Client: Which surface of the target does this nanobody cover?

Consultant: It lies across the strands and adjoining loops of CyaY, an iron donor protein from Porticoccus. All structures and effects here come from computed assessments of the interface, not from measurements.

Client: Here are the sequences, numbered sequentially along each chain rather than by an antibody scheme.

Target: MTEIGFTQLADELMLSVEDAIEGSGLDIDYESTGGVLTLTIEAENSKVIVSRQRAMSQVWLAARSGGFYLDHHDQNWRCTTTGETFEALLNRVCREQGAGEQEVFERSNG

Starting binder: QVQLQESGGGLVQAGGSLRLSCAASGSLDNLLARGWYRQAPGKEREFVAGILGDGNLMYADSVKGRFTISRDNDTVYLQMNSLKPEDTAVYYCAARILEDDDDGDSEEYWGQGTQVTVSS

Folding the sequences together gives this model.
Amino acid sequence: MTEIGFTQLADELMLSVEDAIEGSGLDIDYESTGGVLTLTIEAENSKVIVSRQRAMSQVWLAARSGGFYLDHHDQNWRCTTTGETFEALLNRVCREQGAGEQEVFERSNG
Amino acid sequence: QVQLQESGGGLVQAGGSLRLSCAASGSLDNLLARGWYRQAPGKEREFVAGILGDGNLMYADSVKGRFTISRDNDTVYLQMNSLKPEDTAVYYCAARILEDDDDGDSEEYWGQGTQVTVSS
Repeated sequence: MTEIGFTQLADELMLSVEDAIEGSGLDIDYESTGGVLTLTIEAENSKVIVSRQRAMSQVWLAARSGGFYLDHHDQNWRCTTTGETFEALLNRVCREQGAGEQEVFERSNG
Repeated sequence: QVQLQESGGGLVQAGGSLRLSCAASGSLDNLLARGWYRQAPGKEREFVAGILGDGNLMYADSVKGRFTISRDNDTVYLQMNSLKPEDTAVYYCAARILEDDDDGDSEEYWGQGTQVTVSS
């Protein structure tokens, strides 16, 4: 993956998070500043942070349970340690941090 | 541009404690996170604990309640209590810093590692 291709894919992923939050109705605020996406889950005032590392072609996600690295593979972003897609990982950490049962990324209700 | 140096590793009996330190030199402007990872022989490097730039704390489930991360200026500490043989690993400190050129990319810097060995 080229650095230019990586940056576009990572930016699209991060924008998709914002769109998914807006569509979910969850009480999650987001702020994108300096290329870092910060989610605040209002129920617990807890944070999830998403950033990119172009040199490694990875997206990094920080949550209460840890720092996770994601590689782009076969049109998906996948966590290198758990194998989860980015969407599954984000849904899980948000649920763990107070977002409730509704998922940020809701494909089956689509 | 940023250099990290761990200290405080060693040999300790199960149930014991150690405190690791990670000193940083160079610029820590635009710091996103500081943290600790570990790697045991034959295993992949795994996250241990972290502090975000705003002070939010992160812990792997395997160390919650036993390890405490803290920061004092440029030095980050990992207080490790109730150590178990399973905690035996090389411990690495890391820093993630946003690049100055406003592309929104971050870079990750690593120390050289310090060995922690917990005997049964």

Each design modifies the best so far, the parent. What comes of A33L with R96N?

Consultant: Binder A33 in CDR1 and R96 in CDR3 rest against target W60, and R96 hydrogen-bonds to target Q53. The pair scores below the parent. Both replacements still touch W60, but the Q53 bond disappears, as does binder D103's salt bridge to target R54. Those losses may matter, though neither swap is isolated.

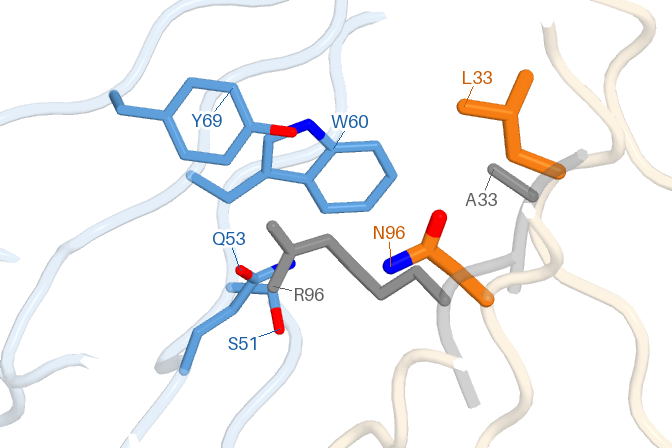
A33L and R96N near target Q53 and W60, with old side chains gray, new ones orange and target residues blue. Throughout, dashed lines are the polar contacts of just the one model drawn; the discussion ignores those that don't recur across predictions.

Client: What about R96F alone?

Consultant: This replaces the arginine contacting target Q53 and W60, and brings a large predicted loss. No reliable binding arrangement emerges. Phenylalanine cannot supply arginine's hydrogen bond, which may matter in this parent.

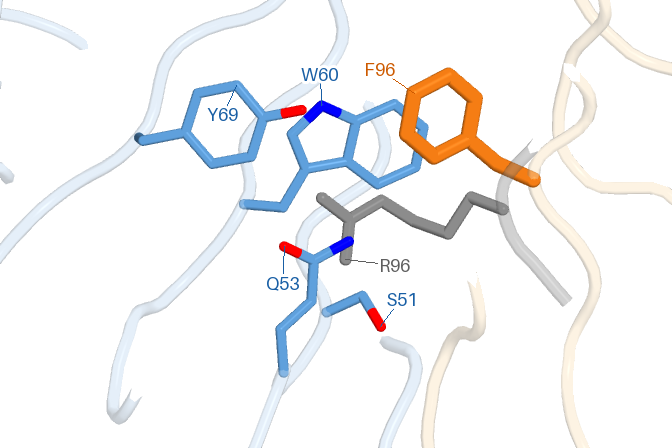
R96F beside target S51, Q53, W60 and Y69.

Client: And G104L with S106D, in CDR3?

Consultant: Binder G104 grazes target G34, G35 and R52, while S106 bonds to R52's backbone through its hydroxyl and its own backbone. This is a poorer predicted binder. L104 meets target G34 and bonds backbone to backbone with G35; D106 trades the R52 bonds for a bond to target S51. Binder R96 also releases target Q53, suggesting a displaced loop.

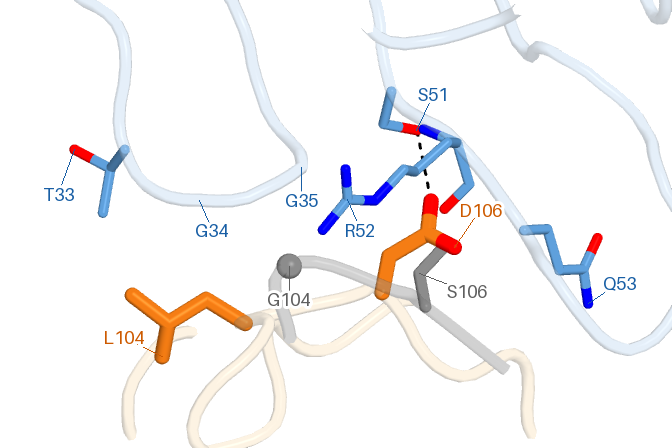
G104L and S106D near target G34, G35, S51 and R52.

Client: How do A33Y and D105Q fare?

Consultant: Binder A33 touches target W60, and D105 in CDR3 forms salt bridges with target R52 and R54. The combination is predicted to be damaging. Y33 stays against W60, while Q105 contacts target Q53 and bonds to R54's backbone. Removing a negative charge beside those arginines plausibly costs something, although binder D101 now pairs with R54 and the tyrosine could share the blame.

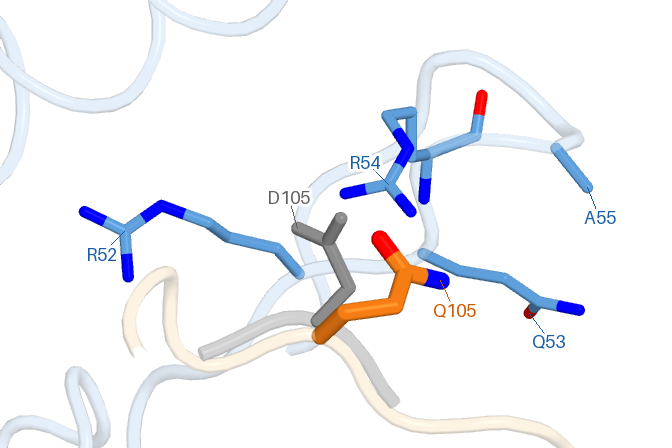
D105Q beside target R52, Q53 and R54.

Client: What does S106G do?

Consultant: It removes the hydroxyl that bonds to target R52's backbone, and the design scores below the parent. G106 keeps the backbone pairing, and its neighbors gain bonds to target G35 and R54, but binder D103 loses its R54 salt bridge. The hydroxyl may help position this version of the loop.

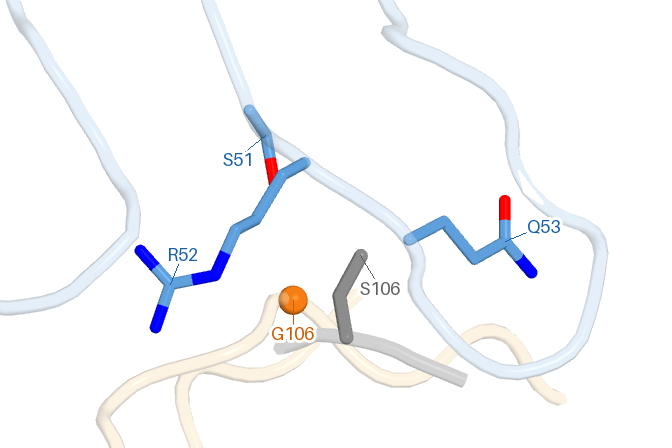
S106G beside target S51, R52 and Q53.

Client: And S106Q?

Consultant: The same serine, bonded to target R52, becomes a longer amide. The predicted loss is large. Q106 bonds to target S51 and leans on Q53, abandoning R52, while binder R96 reaches target Y69. The added length probably prevents the backbones from pairing.

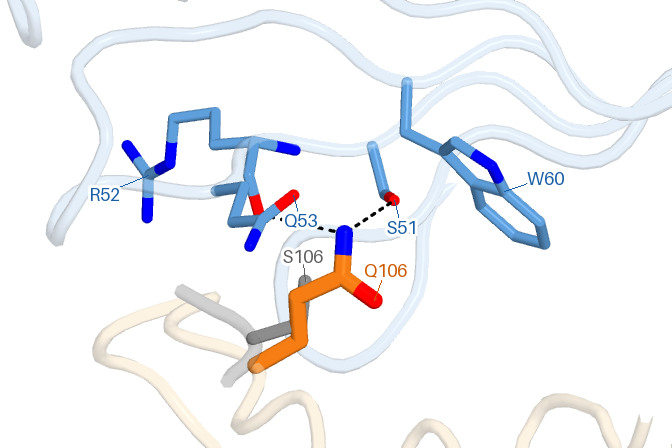
S106Q near target S51, R52, Q53 and W60.

Client: In CDR2, what about L52N with M58F?

Consultant: Binder L52 sits against target I49, and M58 against target A62 and A63. This design scores far below the parent. Its placement is too uncertain to read contacts from, so a mismatch in polarity or shape is only a guess.

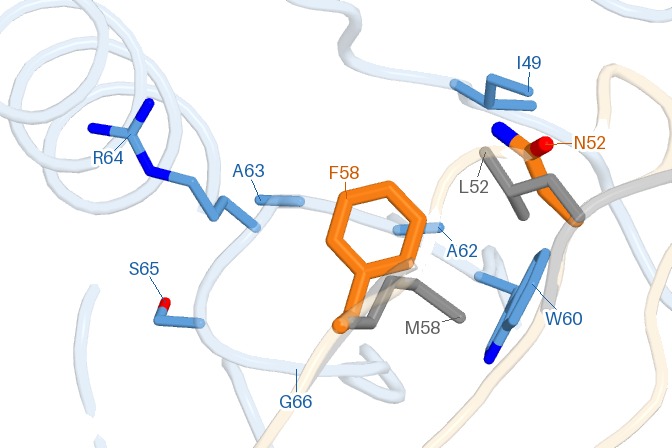
L52N and M58F, overlaid on the parent's pose, near target I49, A62 and A63.

Client: How about L32F with S106L?

Consultant: Binder L32 in CDR1 touches target V36, and S106 holds target R52's backbone. The result is a poorer predicted binder. F32 covers target V36 and I49, and L106 meets target V36, S51 and W60. However, the R52 bonds vanish, along with bonds from binder Y37 to target Y69 and binder Y59 to target R64. Extra hydrophobic contact apparently fails to compensate.

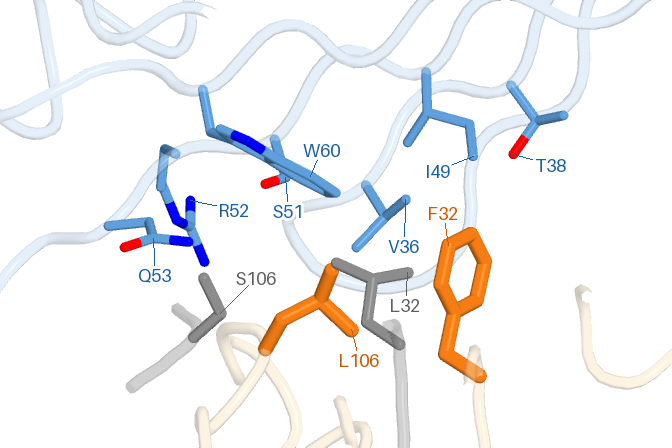
L32F and S106L near target V36, I49, S51 and W60.

Client: What happens with R96E?

Consultant: Reversing the charge of the residue touching target Q53 and W60 gives a predicted loss. E96 retains both partners, including the Q53 bond, but binder D103 loses its salt bridge to target R54. Another acid may unsettle an already acidic CDR3.

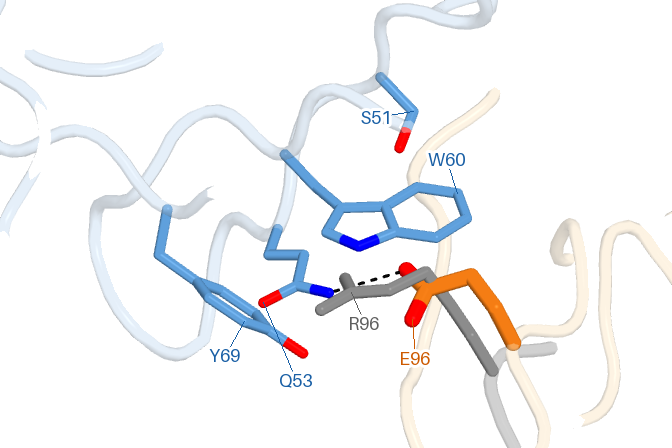
R96E beside target Q53, W60 and Y69.

Client: And M58L?

Consultant: The methionine lies on target A62 and A63, and this swap is predicted to be damaging. L58 touches target A63 and R64, leaving A62. A branched side chain may follow this surface less well than flexible methionine.

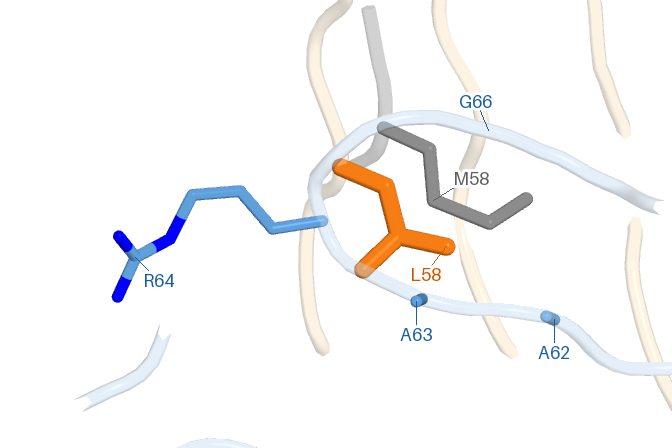
M58L near target A62, A63 and R64.

Client: What about L52N by itself?

Consultant: The leucine covers target I49. With asparagine, the design scores below the parent, though less severely than with M58F included. N52 still reaches I49, but a polar amide is probably a poorer partner for that hydrocarbon side chain.

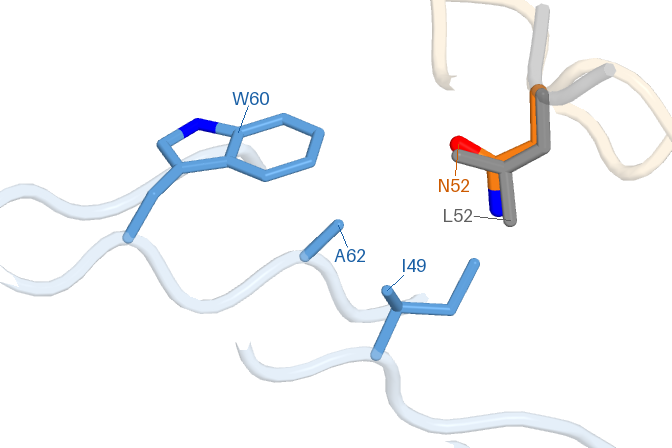
L52N near target I49, W60 and A62.

Client: What do N56Q and G104Y give?

Consultant: Binder N56 in CDR2 only brushes target K47, and G104 skims target G34, G35 and R52. Together the swaps give a large predicted gain, making this the new parent. Q56 lies along K47 and bonds to its backbone. Y104 rests on G34 and pairs backbones with G35, while binder framework residue F47 gains contact with target G67. Glutamine's longer reach may help, but this design cannot apportion the credit.

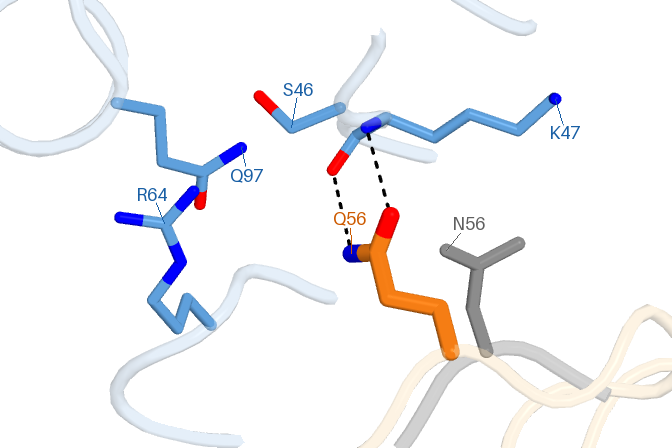
N56Q beside target S46 and K47.

Client: On that parent, what about R96F with S106G?

Consultant: Binder R96 still contacts target Q53 and W60, and S106 bonds to target S51 and R52. The pair scores above the parent and is carried forward. F96 lies against target W60 and Y69, G106 retains its R52 backbone bond, and binder Y37 shifts its hydrogen bonding from Y69 to target W60 and G67. Each swap alone is a predicted loss in the starting binder. Glycine may make room for the ring, although the changed parent could also contribute.

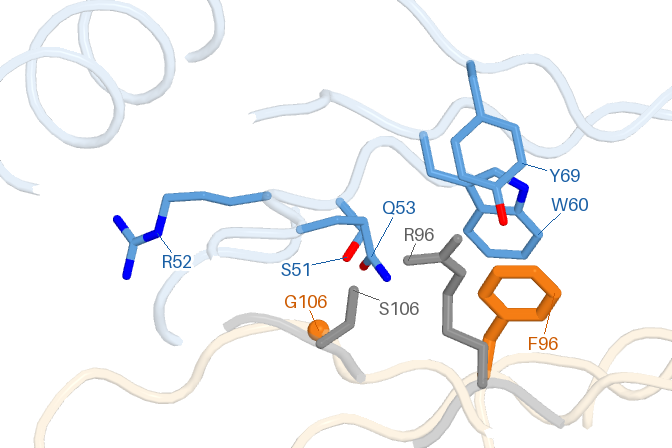
R96F and S106G near target R52, Q53, W60 and Y69.

Client: How do F96M and E108L compare?

Consultant: Binder F96 touches target W60 and Y69; E108, also in CDR3, hydrogen-bonds to target Q53 and Y69. This is a far poorer predicted binder. M96 contacts Q53 and W60 but leaves Y69, and L108 touches Y69 without the hydrogen bonds. Binder L98 also loses target T33 and V36. Losing aromatic contact, polar anchoring or both may loosen the loop.

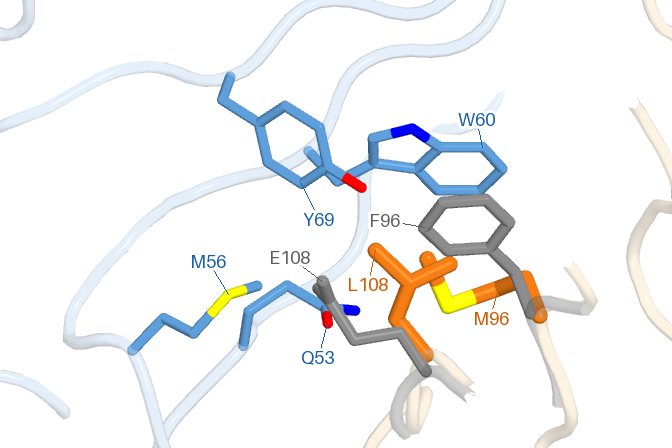
F96M and E108L near target Q53, W60 and Y69.

Client: And L57Q with L98M?

Consultant: Binder L57 in CDR2 hardly reaches target R64, while L98 in CDR3 covers target T33 and V36. The swaps are predicted to be tolerated, scoring about level, so the parent stays. Q57 remains peripheral and M98 keeps leucine's partners, which probably explains the similarity.

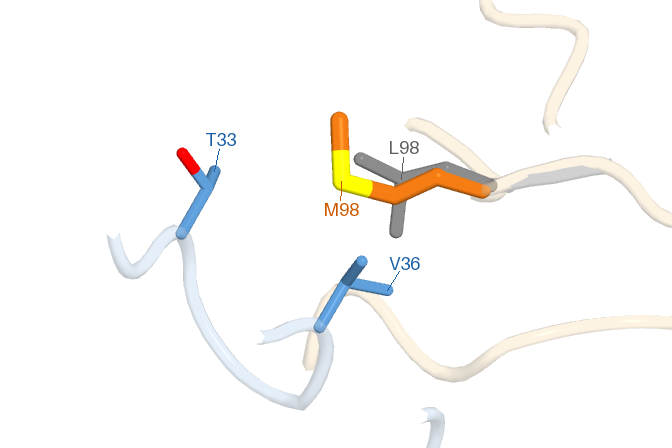
L98M beside target T33 and V36.

Client: What does Q56S do?

Consultant: The glutamine lies against target S46 and K47 and bonds to K47's backbone. Shortening it brings a predicted loss. S56 has no consistent target contact, and binder D54 loses its salt bridge to K47. Serine, like the original asparagine, seems too short to hold this edge.

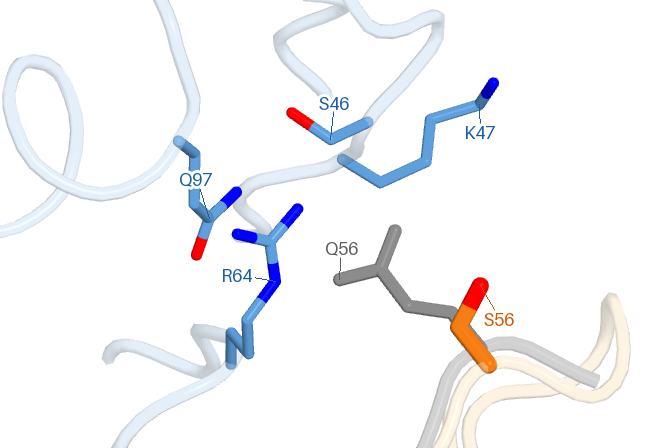
Q56S beside target S46 and K47.

Client: And Y104G?

Consultant: The tyrosine rests on target G34 and shares a backbone bond with target G35. Restoring glycine is predicted to be advantageous, and this becomes the parent. G104 keeps the G35 bond, binder D103 moves its salt bridge from target R54 to R52, and binder G106 gains a backbone bond to target Q53. Glycine may let the loop settle more closely. The ring appears dispensable here, pointing to N56Q as the likelier source of their joint gain.

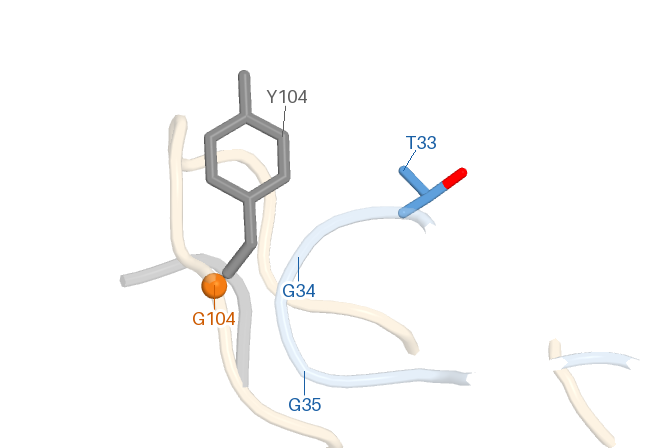
Y104G beside target T33, G34 and G35.

Client: Which design is best overall?

Consultant: That last one, which carries N56Q, R96F and S106G. It scores far above the start, with a confidently predicted interface.

Final binder: QVQLQESGGGLVQAGGSLRLSCAASGSLDNLLARGWYRQAPGKEREFVAGILGDGQLMYADSVKGRFTISRDNDTVYLQMNSLKPEDTAVYYCAAFILEDDDDGDGEEYWGQGTQVTVSS

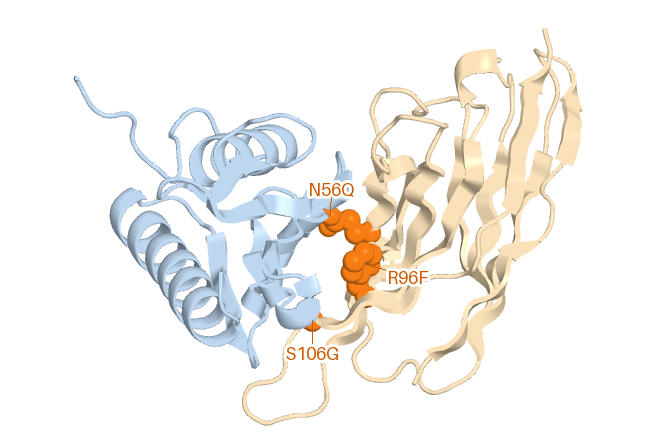
The final complex, with the target pale blue, the binder pale orange and side chains differing from the start as orange spheres.

Client: So what does this target want from a binder?

Consultant: The predictions favor hydrophobic cover over its strands: binder L32 and L98 on target V36, binder L52 on target I49, flexible binder M58 by target A62, and aromatic binder F96 against target W60 and Y69. Methionine also serves at binder position 98, while the F96 benefit appears only alongside G106 in a binder carrying Q56.

Around that center, they favor polar anchors. Binder Q56 reaches target K47's backbone, binder Y59 pairs backbones with target R64, and binder Y37 and E108 supply hydrogen bonds around the target's aromatic patch. Acidic binder D54, D103 and D105 complement target K47, R52 and R54, and glycines at binder positions 104 and 106 suit close backbone pairing with target G35 and R52.

They argue against bulk at binder position 106, a short side chain at 56, asparagine at 52 and leucine at 58. Removing the acids at binder positions 105 and 108 also looks risky, though that evidence comes only from paired swaps.